Mutating an antibody Fv against a Microvirga addiction module protein

The surface this antibody Fv covered on its target, an addiction module protein from Microvirga, was a loop carrying an aspartate and a tryptophan, together with parts of the helices on either side. All complexes here were modelled, and the binding outcomes were predicted from those models rather than measured.

Target: MPDERSPIPDDDIEAEARAMLRETIERSDWYPTLRREERELLIQRDVDRHWHLTIDEARRRLLQGIRQSRGG

Starting Fv: VH: QVQLVQSGAEVKKPGSSVKVSCKASGYTDEDDTYNWVRQAPGQGLEYLGIIILKYNVTNYNEKFKGRVTITADKSTSTAYMELSSLRSEDTAVYYCARKLKSEDNPDNIDFVWGQGTMVTVSS VL: DVVMTQSPLSLPVTLGQPASISCRSSQSLLDDDGNNWLYWFQQRPGQSPRRLIYQASNRDSGVPDRFSGSGSGTDFTLKISRVEAEDVGVYYCMQLLLLPRTFGQGTKLEIK

The two are predicted to dock like this:
């Protein structure tokens, strides 16, 4: 393969997927008014249960960042 | 202007399942949510659950967890609600409602509602 | 779940007279910024619900100023200063603080 991209570590993909899902839940109207600690616990639970939903997009973002070689 | 068009009325036997669709037009925001609500004849509104269109993340009313499944197809701008193991008390009008973005006031969360879908469960 | 309790459930009213609907929540609907996450909806016969009031006291665009909302925390009121024939329908309060969203039982307003 002429493309010599390094494989992305699974832990990096998981971390990105979790961050992306968290941002999505925070933008939603699920928990707009909870006290910060209660909201954080519920969001963390939701991220733990659902983070695999964003794994493909997380992988794509990380690959795109590698190709650009200049992160923001 | 967003409009929601729901699938037509259904008559079902107890123990079966129903799947109601809700198609949005004139709109493409993936961060919006679909909410599902029902109303039994002559009674009040009851919340079933919510889905975030982006990544199909769901949260269900525990009363219906295990019997309700909410999905969405981003390519067709359509959300679905499926209710299984139907009983006569599931007879109701089922509504979808989609969050509208407010550019002027983020605390002003509004909804557009579909026309409702009558589901009748009878033996 | 947050329990929403409306009263009265049936509200016959004479045209031109005021009407008042109470809604109580089982827990405070205030957020950290002081906003009350309480909405009022009107549902006319055979129609989908229509939002009247958001965050306890803000009238939606196009809602006549004879409608007003008030209250804070756990106790809320919708008032119609002078009822008109077009006001017939069922009125619901709804909380948006938590999931699941929950509604009051509804108040059926009728002209007597």
């Amino acid at each position: 393969m002429p493309d010599e991209r390094s494989p992305i570590p699974d832990d990096d993909i998981e971390a990105e997927a979790r961050a992306m899902l968290r941002e999505t839940i925070e933008r939603s109207d699920w928990y707009p008014t909870l006290r910060r600690e209660e909201r954080e616990l519920l969001i963390q639970r939701d991220v733990d249960r659902h983070w695999h939903l964003t794994i493909d997009e997380a992988r794509r973002r990380l690959l795109q960042g590698i190709r650009q070689s200049r992160g923001g | 202007q967003v409009q929601l068009v729901q699938s037509g009325a259904e008559v079902k036997k107890p123990g079966s399942s129903v799947k109601v669709s809700c198609k949005a037009s004139g709109y493409t925001d993936e961060d919006d949510t679909y909410n599902w609500v029902r109303q039994a004849p002559g009674q009040g509104l009851e919340y079933l659950g919510i889905i975030i269109l982006k990544y199909n993340v769901t949260n269900y009313n525990e009363k219906f967890k295990g019997r309700v499944t909410i999905t969405a197809d981003k390519s067709t701008s359509t959300a679905y609600m499926e209710l299984s193991s139907l009983r006569s008390e599931d007879t109701a009008v089922y509504y979808c409602a989609r969050k509208l973005k407010s550019e002027d006031n983020p605390d002003n969360i509004d909804f557009v509602w579909g026309q409702g879908t009558m589901v009748t469960v009878s033996s | 779940d947050v329990v929403m309790t409306q009263s009265p459930l049936s509200l016959p009213v004479t045209l031109g007279q005021p009407a008042s609907i109470s809604c109580r929540s089982s827990q405070s609907l205030l957020d950290d910024d002081g906003n009350n996450w309480l909405y009022w909806f009107q549902q006319r016969p055979g129609q989908s619900p229509r939002r009247l009031i958001y965050q306890a006291s803000n009238r939606d665009s196009g809602v006549p100023d004879r409608f007003s909302g008030s209250g804070s925390g756990t106790d809320f009121t919708l008032k119609i200063s002078r009822v008109e024939a077009e006001d017939v329908g069922v009125y619901y309060c709804m909380q948006l603080l938590l999931l699941p969203r929950t509604f009051g039982q509804g108040t059926k307003l009728e002209i007597k």

Numbering runs sequentially along each chain, not by an antibody scheme. Antibody residues are marked heavy or light, and unmarked residues belong to the target. At the start, heavy CDR2 lay against Trp30 and the helices, both CDR3 loops met Asp29, and light CDR1 covered Pro32 and Thr33. Each round was built on and compared with the current lead, initially the starting Fv.

In round 1, heavy K54N was predicted to be neutral and was not kept. The lysine sat near the like-charged Arg61, while the asparagine only grazed Thr24. That repulsion apparently cost little.

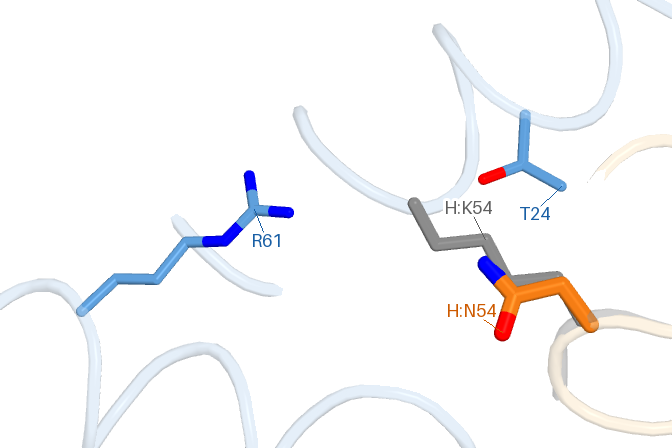
Heavy K54N, with the old side chain gray, the new one orange, and target residues Thr24 and Arg61 blue. Throughout, dashed lines are the polar contacts of just the one model drawn; some don't hold up in repeat predictions, and the text doesn't count them.

Round 2, heavy T33R + light L98E, was predicted to bind more weakly. Heavy Thr33 had brushed Ser28 and Asp29, and light Leu98 had rested on Leu34. The variant could not be placed reliably, so crowding by arginine and a lost hydrophobic contact are only possible causes.

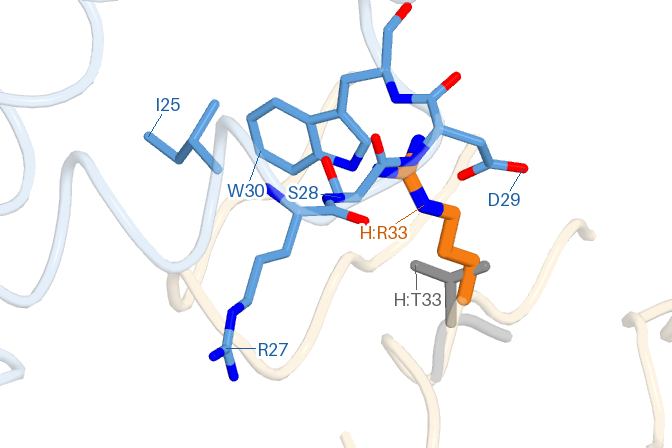
Heavy T33R overlaid on the earlier pose, near Ser28, Asp29 and Trp30.

With heavy Y55R in round 3, the modelled interaction got weaker. The tyrosine had packed against Thr24 and Thr54, spanning the helices. The arginine variant had no dependable pose, but a flexible, charged chain probably replaced the flat ring poorly.

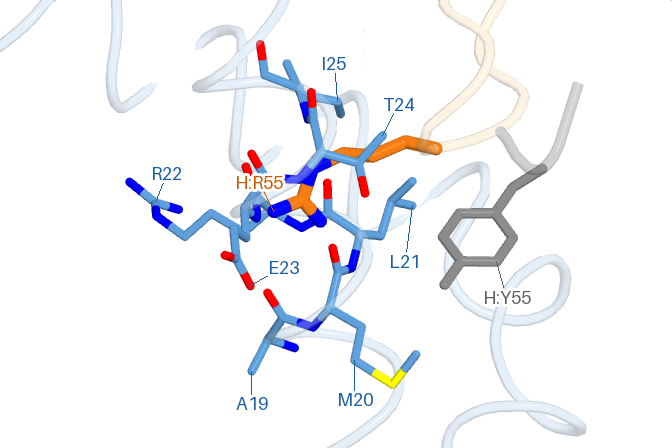
Heavy Y55R overlaid on the earlier pose, near Met20, Leu21 and Thr24.

Round 4, heavy I109Q + light L99G, was computed to be unfavorable. Heavy Ile109 had leaned on Asp29 and light Leu99 on Trp30. The new contacts were uncertain, and losing either piece of CDR3 packing could have been responsible.

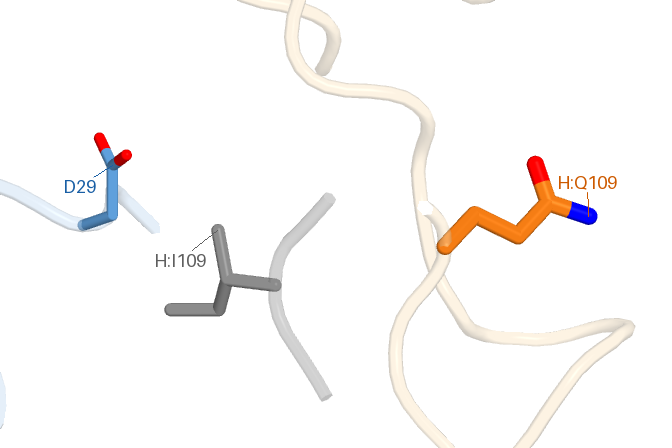
Heavy I109Q overlaid on the earlier pose, beside Asp29.

In round 5, heavy N56G + D107Y was predicted to bind more tightly and became the current lead. Heavy position 56 only skimmed Leu53 before and after, and heavy 107 had no lasting target contact either way. The contacts did not explain the gain, and neither mutation was tested alone.

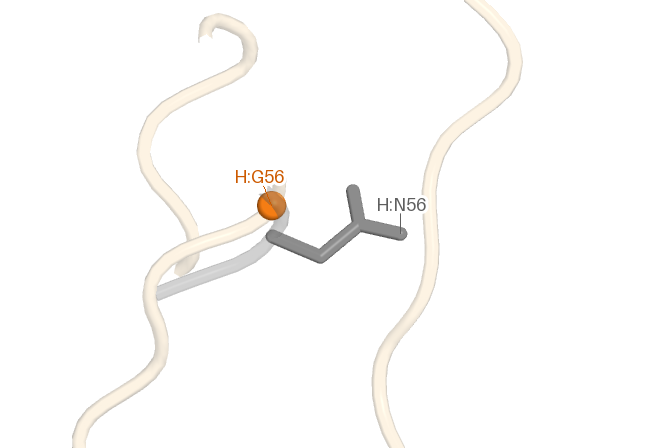
Heavy N56G, with no target residue close enough to draw.

Heavy Y55L + I109L, in round 6, was predicted to be strongly deleterious. In the current lead, heavy Tyr55 lay against Met20, Thr24, Thr54 and Glu57, whereas heavy Ile109 hardly reached Asp29. The lost ring seemed the likelier cause, though the variant gave no reliable structure to check.

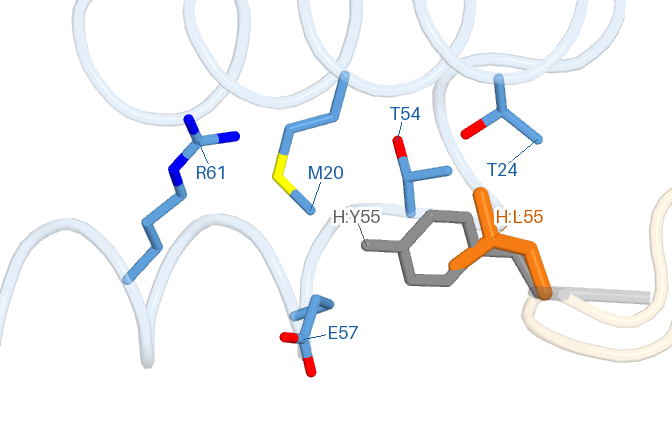
Heavy Y55L among Met20, Thr24, Thr54 and Glu57.

Round 7 brought heavy K99L + light R101Y, and the modelled interaction got much weaker. Heavy Lys99 had packed against Asp29, while light Arg101 formed a salt bridge with that aspartate and hydrogen-bonded to its backbone. The new pose was unresolved, but tyrosine cannot supply the charge pair, which plausibly mattered.

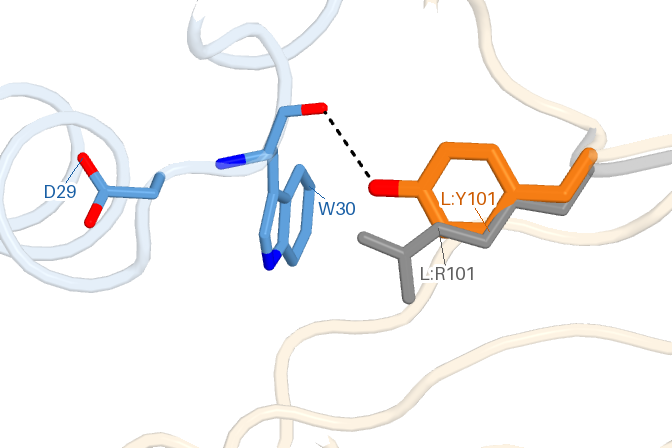
Light R101Y beside Asp29 and Trp30.

In round 8, heavy V57L was predicted to be neutral, leaving the current lead unchanged. Valine had touched Leu21, Trp30 and His50. Leucine traded Leu21 for Ile25 and Leu53, and the backbone hydrogen bond from heavy Thr58 to His50 disappeared. Gains and losses may have cancelled.

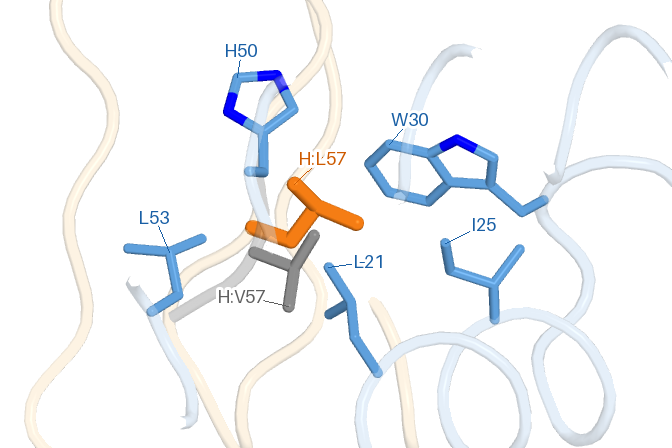
Heavy V57L among Leu21, Ile25, Trp30, His50 and Leu53.

Round 9, heavy I50R + light D32W, was computed to be highly unfavorable. Heavy Ile50 had sat against Trp30, and light Asp32 had formed a salt bridge with Arg36. No trustworthy pose emerged. Putting charge into a hydrophobic contact and removing it from a salt bridge could each have hurt.

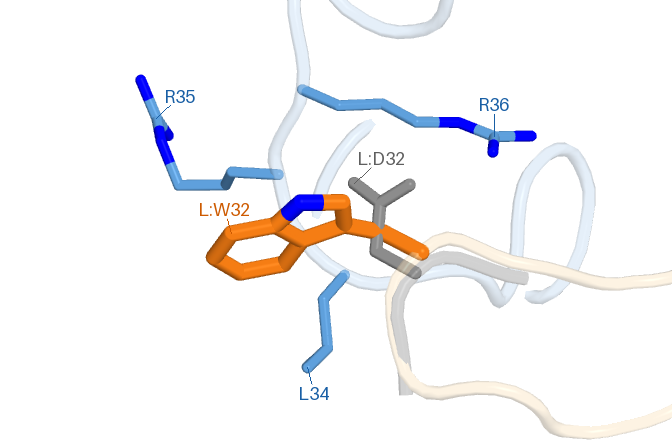
Light D32W overlaid on the earlier pose, near Leu34, Arg35 and Arg36.

Light W37Q + R101Y, in round 10, was predicted to bind far more weakly. It removed the tryptophan ring lying on Pro32 and, again, the arginine holding Asp29. The new arrangement was uncertain, and the two losses could not be separated.

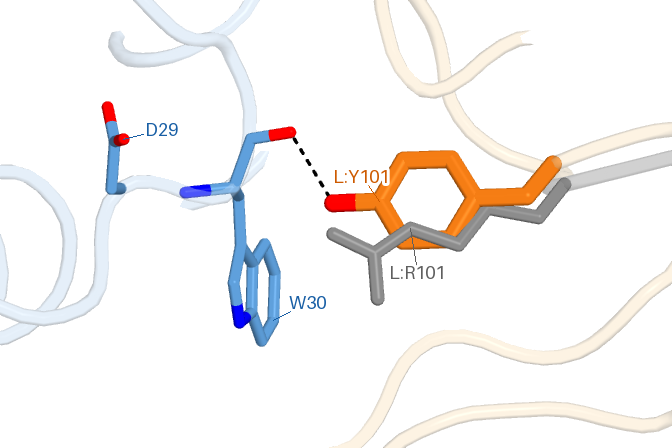
Light R101Y with Asp29 and Trp30 of the target loop.

In round 11, heavy Y55G made the modelled interaction much weaker. The variant could not be positioned with confidence, but glycine has no side chain to cover Met20, Thr24, Thr54 and Glu57. As a single mutation, it tied the loss directly to removing the tyrosine.

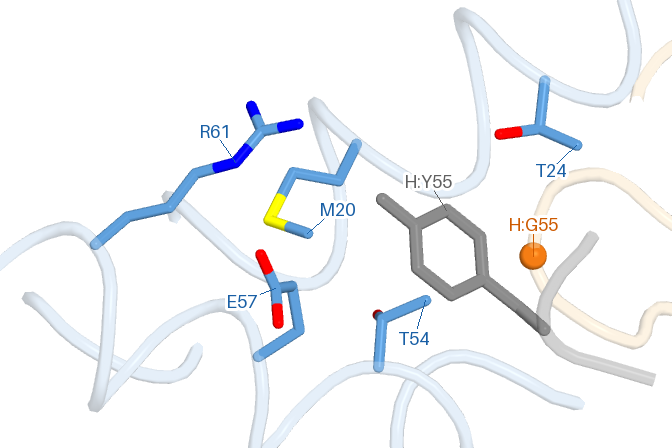
Heavy Y55G overlaid on the earlier pose, near Met20, Thr24, Thr54 and Glu57.

Round 12, light D33W + R101N, was predicted to be deleterious. Light Asp33 had no stable target contact, so suspicion fell on the lost bonds between light Arg101 and Asp29. Without a settled pose or a single mutant, that remained an inference.

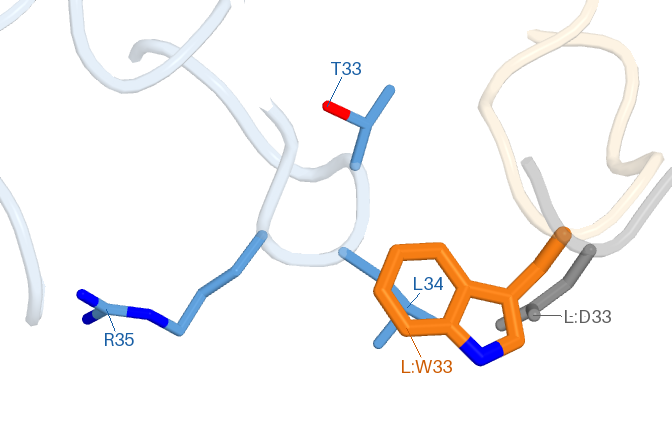
Light D33W overlaid on the earlier pose, near Thr33, Leu34 and Arg35.

Heavy K99G, in round 13, was predicted to be beneficial and joined the current lead. Glycine gave up most of the lysine's contact with Asp29, but heavy Thr33 now packed there, and heavy Lys101 gained packing and a backbone hydrogen bond at Ser28. Removing the long side chain may have let these neighbours settle onto the loop.

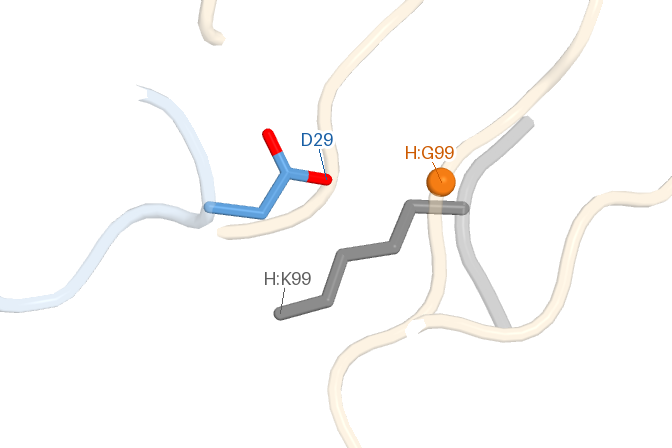
Heavy K99G beside Asp29.

Round 14, heavy Y55H + K101Q, was predicted to bind much more weakly. Heavy Tyr55 had covered Thr24, Thr54 and Glu57. Heavy Lys101 had hydrogen-bonded to the backbone of Arg27 and Ser28 and lain along Ser28 and Asp29. The new contacts were undetermined, and both the smaller ring and the missing charge were plausible causes.

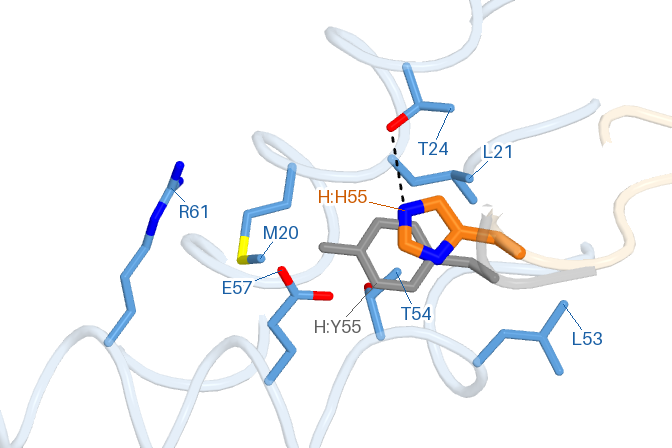
Heavy Y55H near Thr24, Thr54 and Glu57.

With heavy V57P + light L97I in round 15, the modelled interaction got stronger, and both mutations were carried forward. Heavy Val57 had contacted Leu21, Ile25, Trp30 and His50, while the proline packed against Leu21, His50 and Leu53. Light position 97 went from glancing contact with Pro32 and Arg36 to packing against Leu34. A stiffer heavy CDR2, the new hydrophobic contact, or both may have helped.

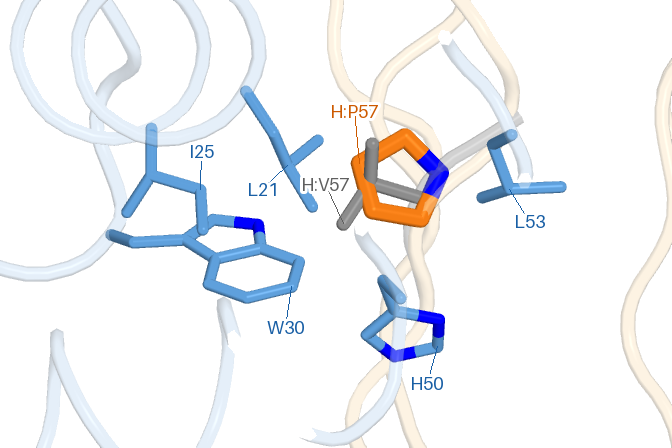
Heavy V57P among Leu21, Ile25, Trp30, His50 and Leu53.

In round 16, heavy P57A was computed to be unfavorable. Alanine touched Trp30 and His50 but lost Leu21 and Leu53, suggesting that proline's reach toward those leucines, or its rigidity, was useful.

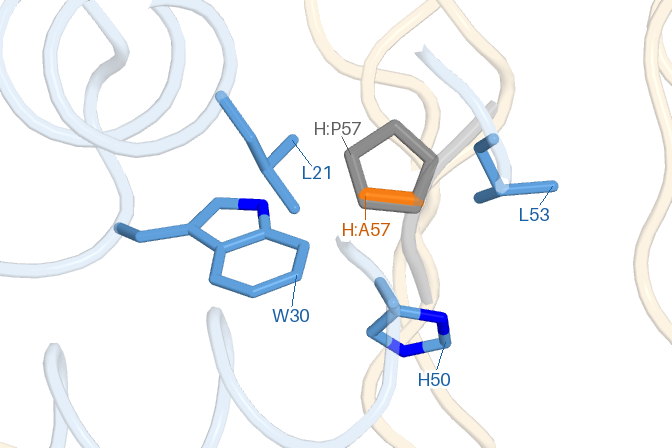
Heavy P57A near Leu21, Trp30, His50 and Leu53.

Round 17, heavy K101E + light W37Y, was predicted to be strongly deleterious. The glutamate lost the lysine's hydrogen bonds and packing and only grazed Arg27, whereas light Tyr37 kept Pro32 and added Thr33. The charge reversal was the likelier cause, since a carboxylate cannot donate hydrogen bonds to backbone carbonyls and would be repelled by Asp29.

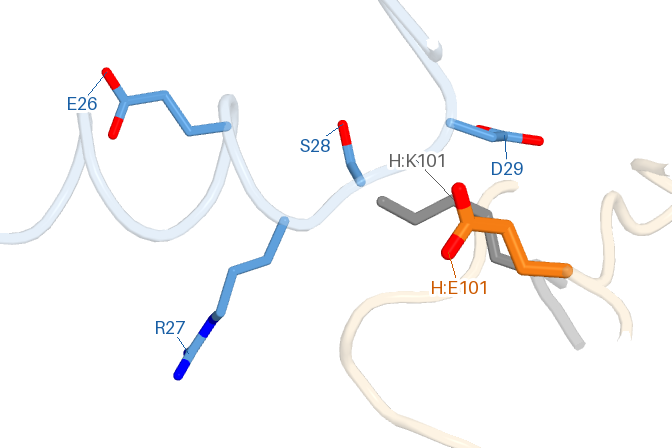
Heavy K101E near Glu26, Arg27, Ser28 and Asp29.

The best design was the lead from round 15, carrying heavy N56G + V57P + K99G + D107Y and light L97I. It was predicted to bind far more tightly than the start, with moderate confidence in its modelled interface.

Final Fv: VH: QVQLVQSGAEVKKPGSSVKVSCKASGYTDEDDTYNWVRQAPGQGLEYLGIIILKYGPTNYNEKFKGRVTITADKSTSTAYMELSSLRSEDTAVYYCARGLKSEDNPYNIDFVWGQGTMVTVSS VL: DVVMTQSPLSLPVTLGQPASISCRSSQSLLDDDGNNWLYWFQQRPGQSPRRLIYQASNRDSGVPDRFSGSGSGTDFTLKISRVEAEDVGVYYCMQLILLPRTFGQGTKLEIK

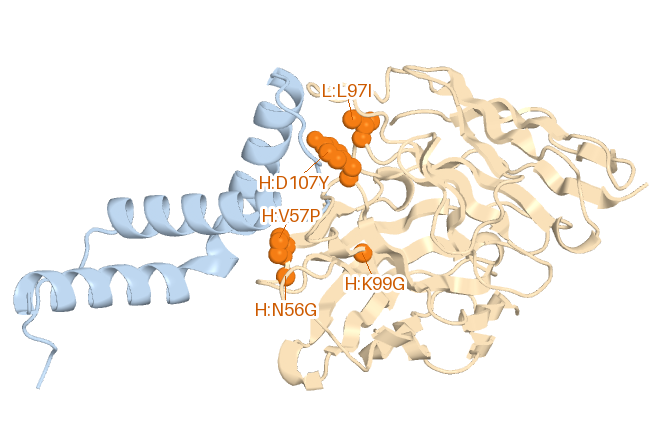
The final complex, with the target pale blue, the antibody pale orange, and side chains that differ from the start as orange spheres.

Overall, the predictions favored positive, hydrogen-bonding side chains around Arg27 to Asp29, specifically arginine at light 101 and lysine at heavy 101, with glycine preferred to lysine at heavy 99. Around Trp30 they favored aliphatic packing, supplied by heavy Ile50, light Leu99 and the untested heavy Ile52. On the helices they favored tyrosine at heavy 55 and proline over alanine at heavy 57, and the best design also set light Ile97 against Leu34. They argued against replacing heavy Tyr55, removing the positive charge at either position 101, or putting charged residues into the hydrophobic contacts, although the last two warnings rested on paired mutations.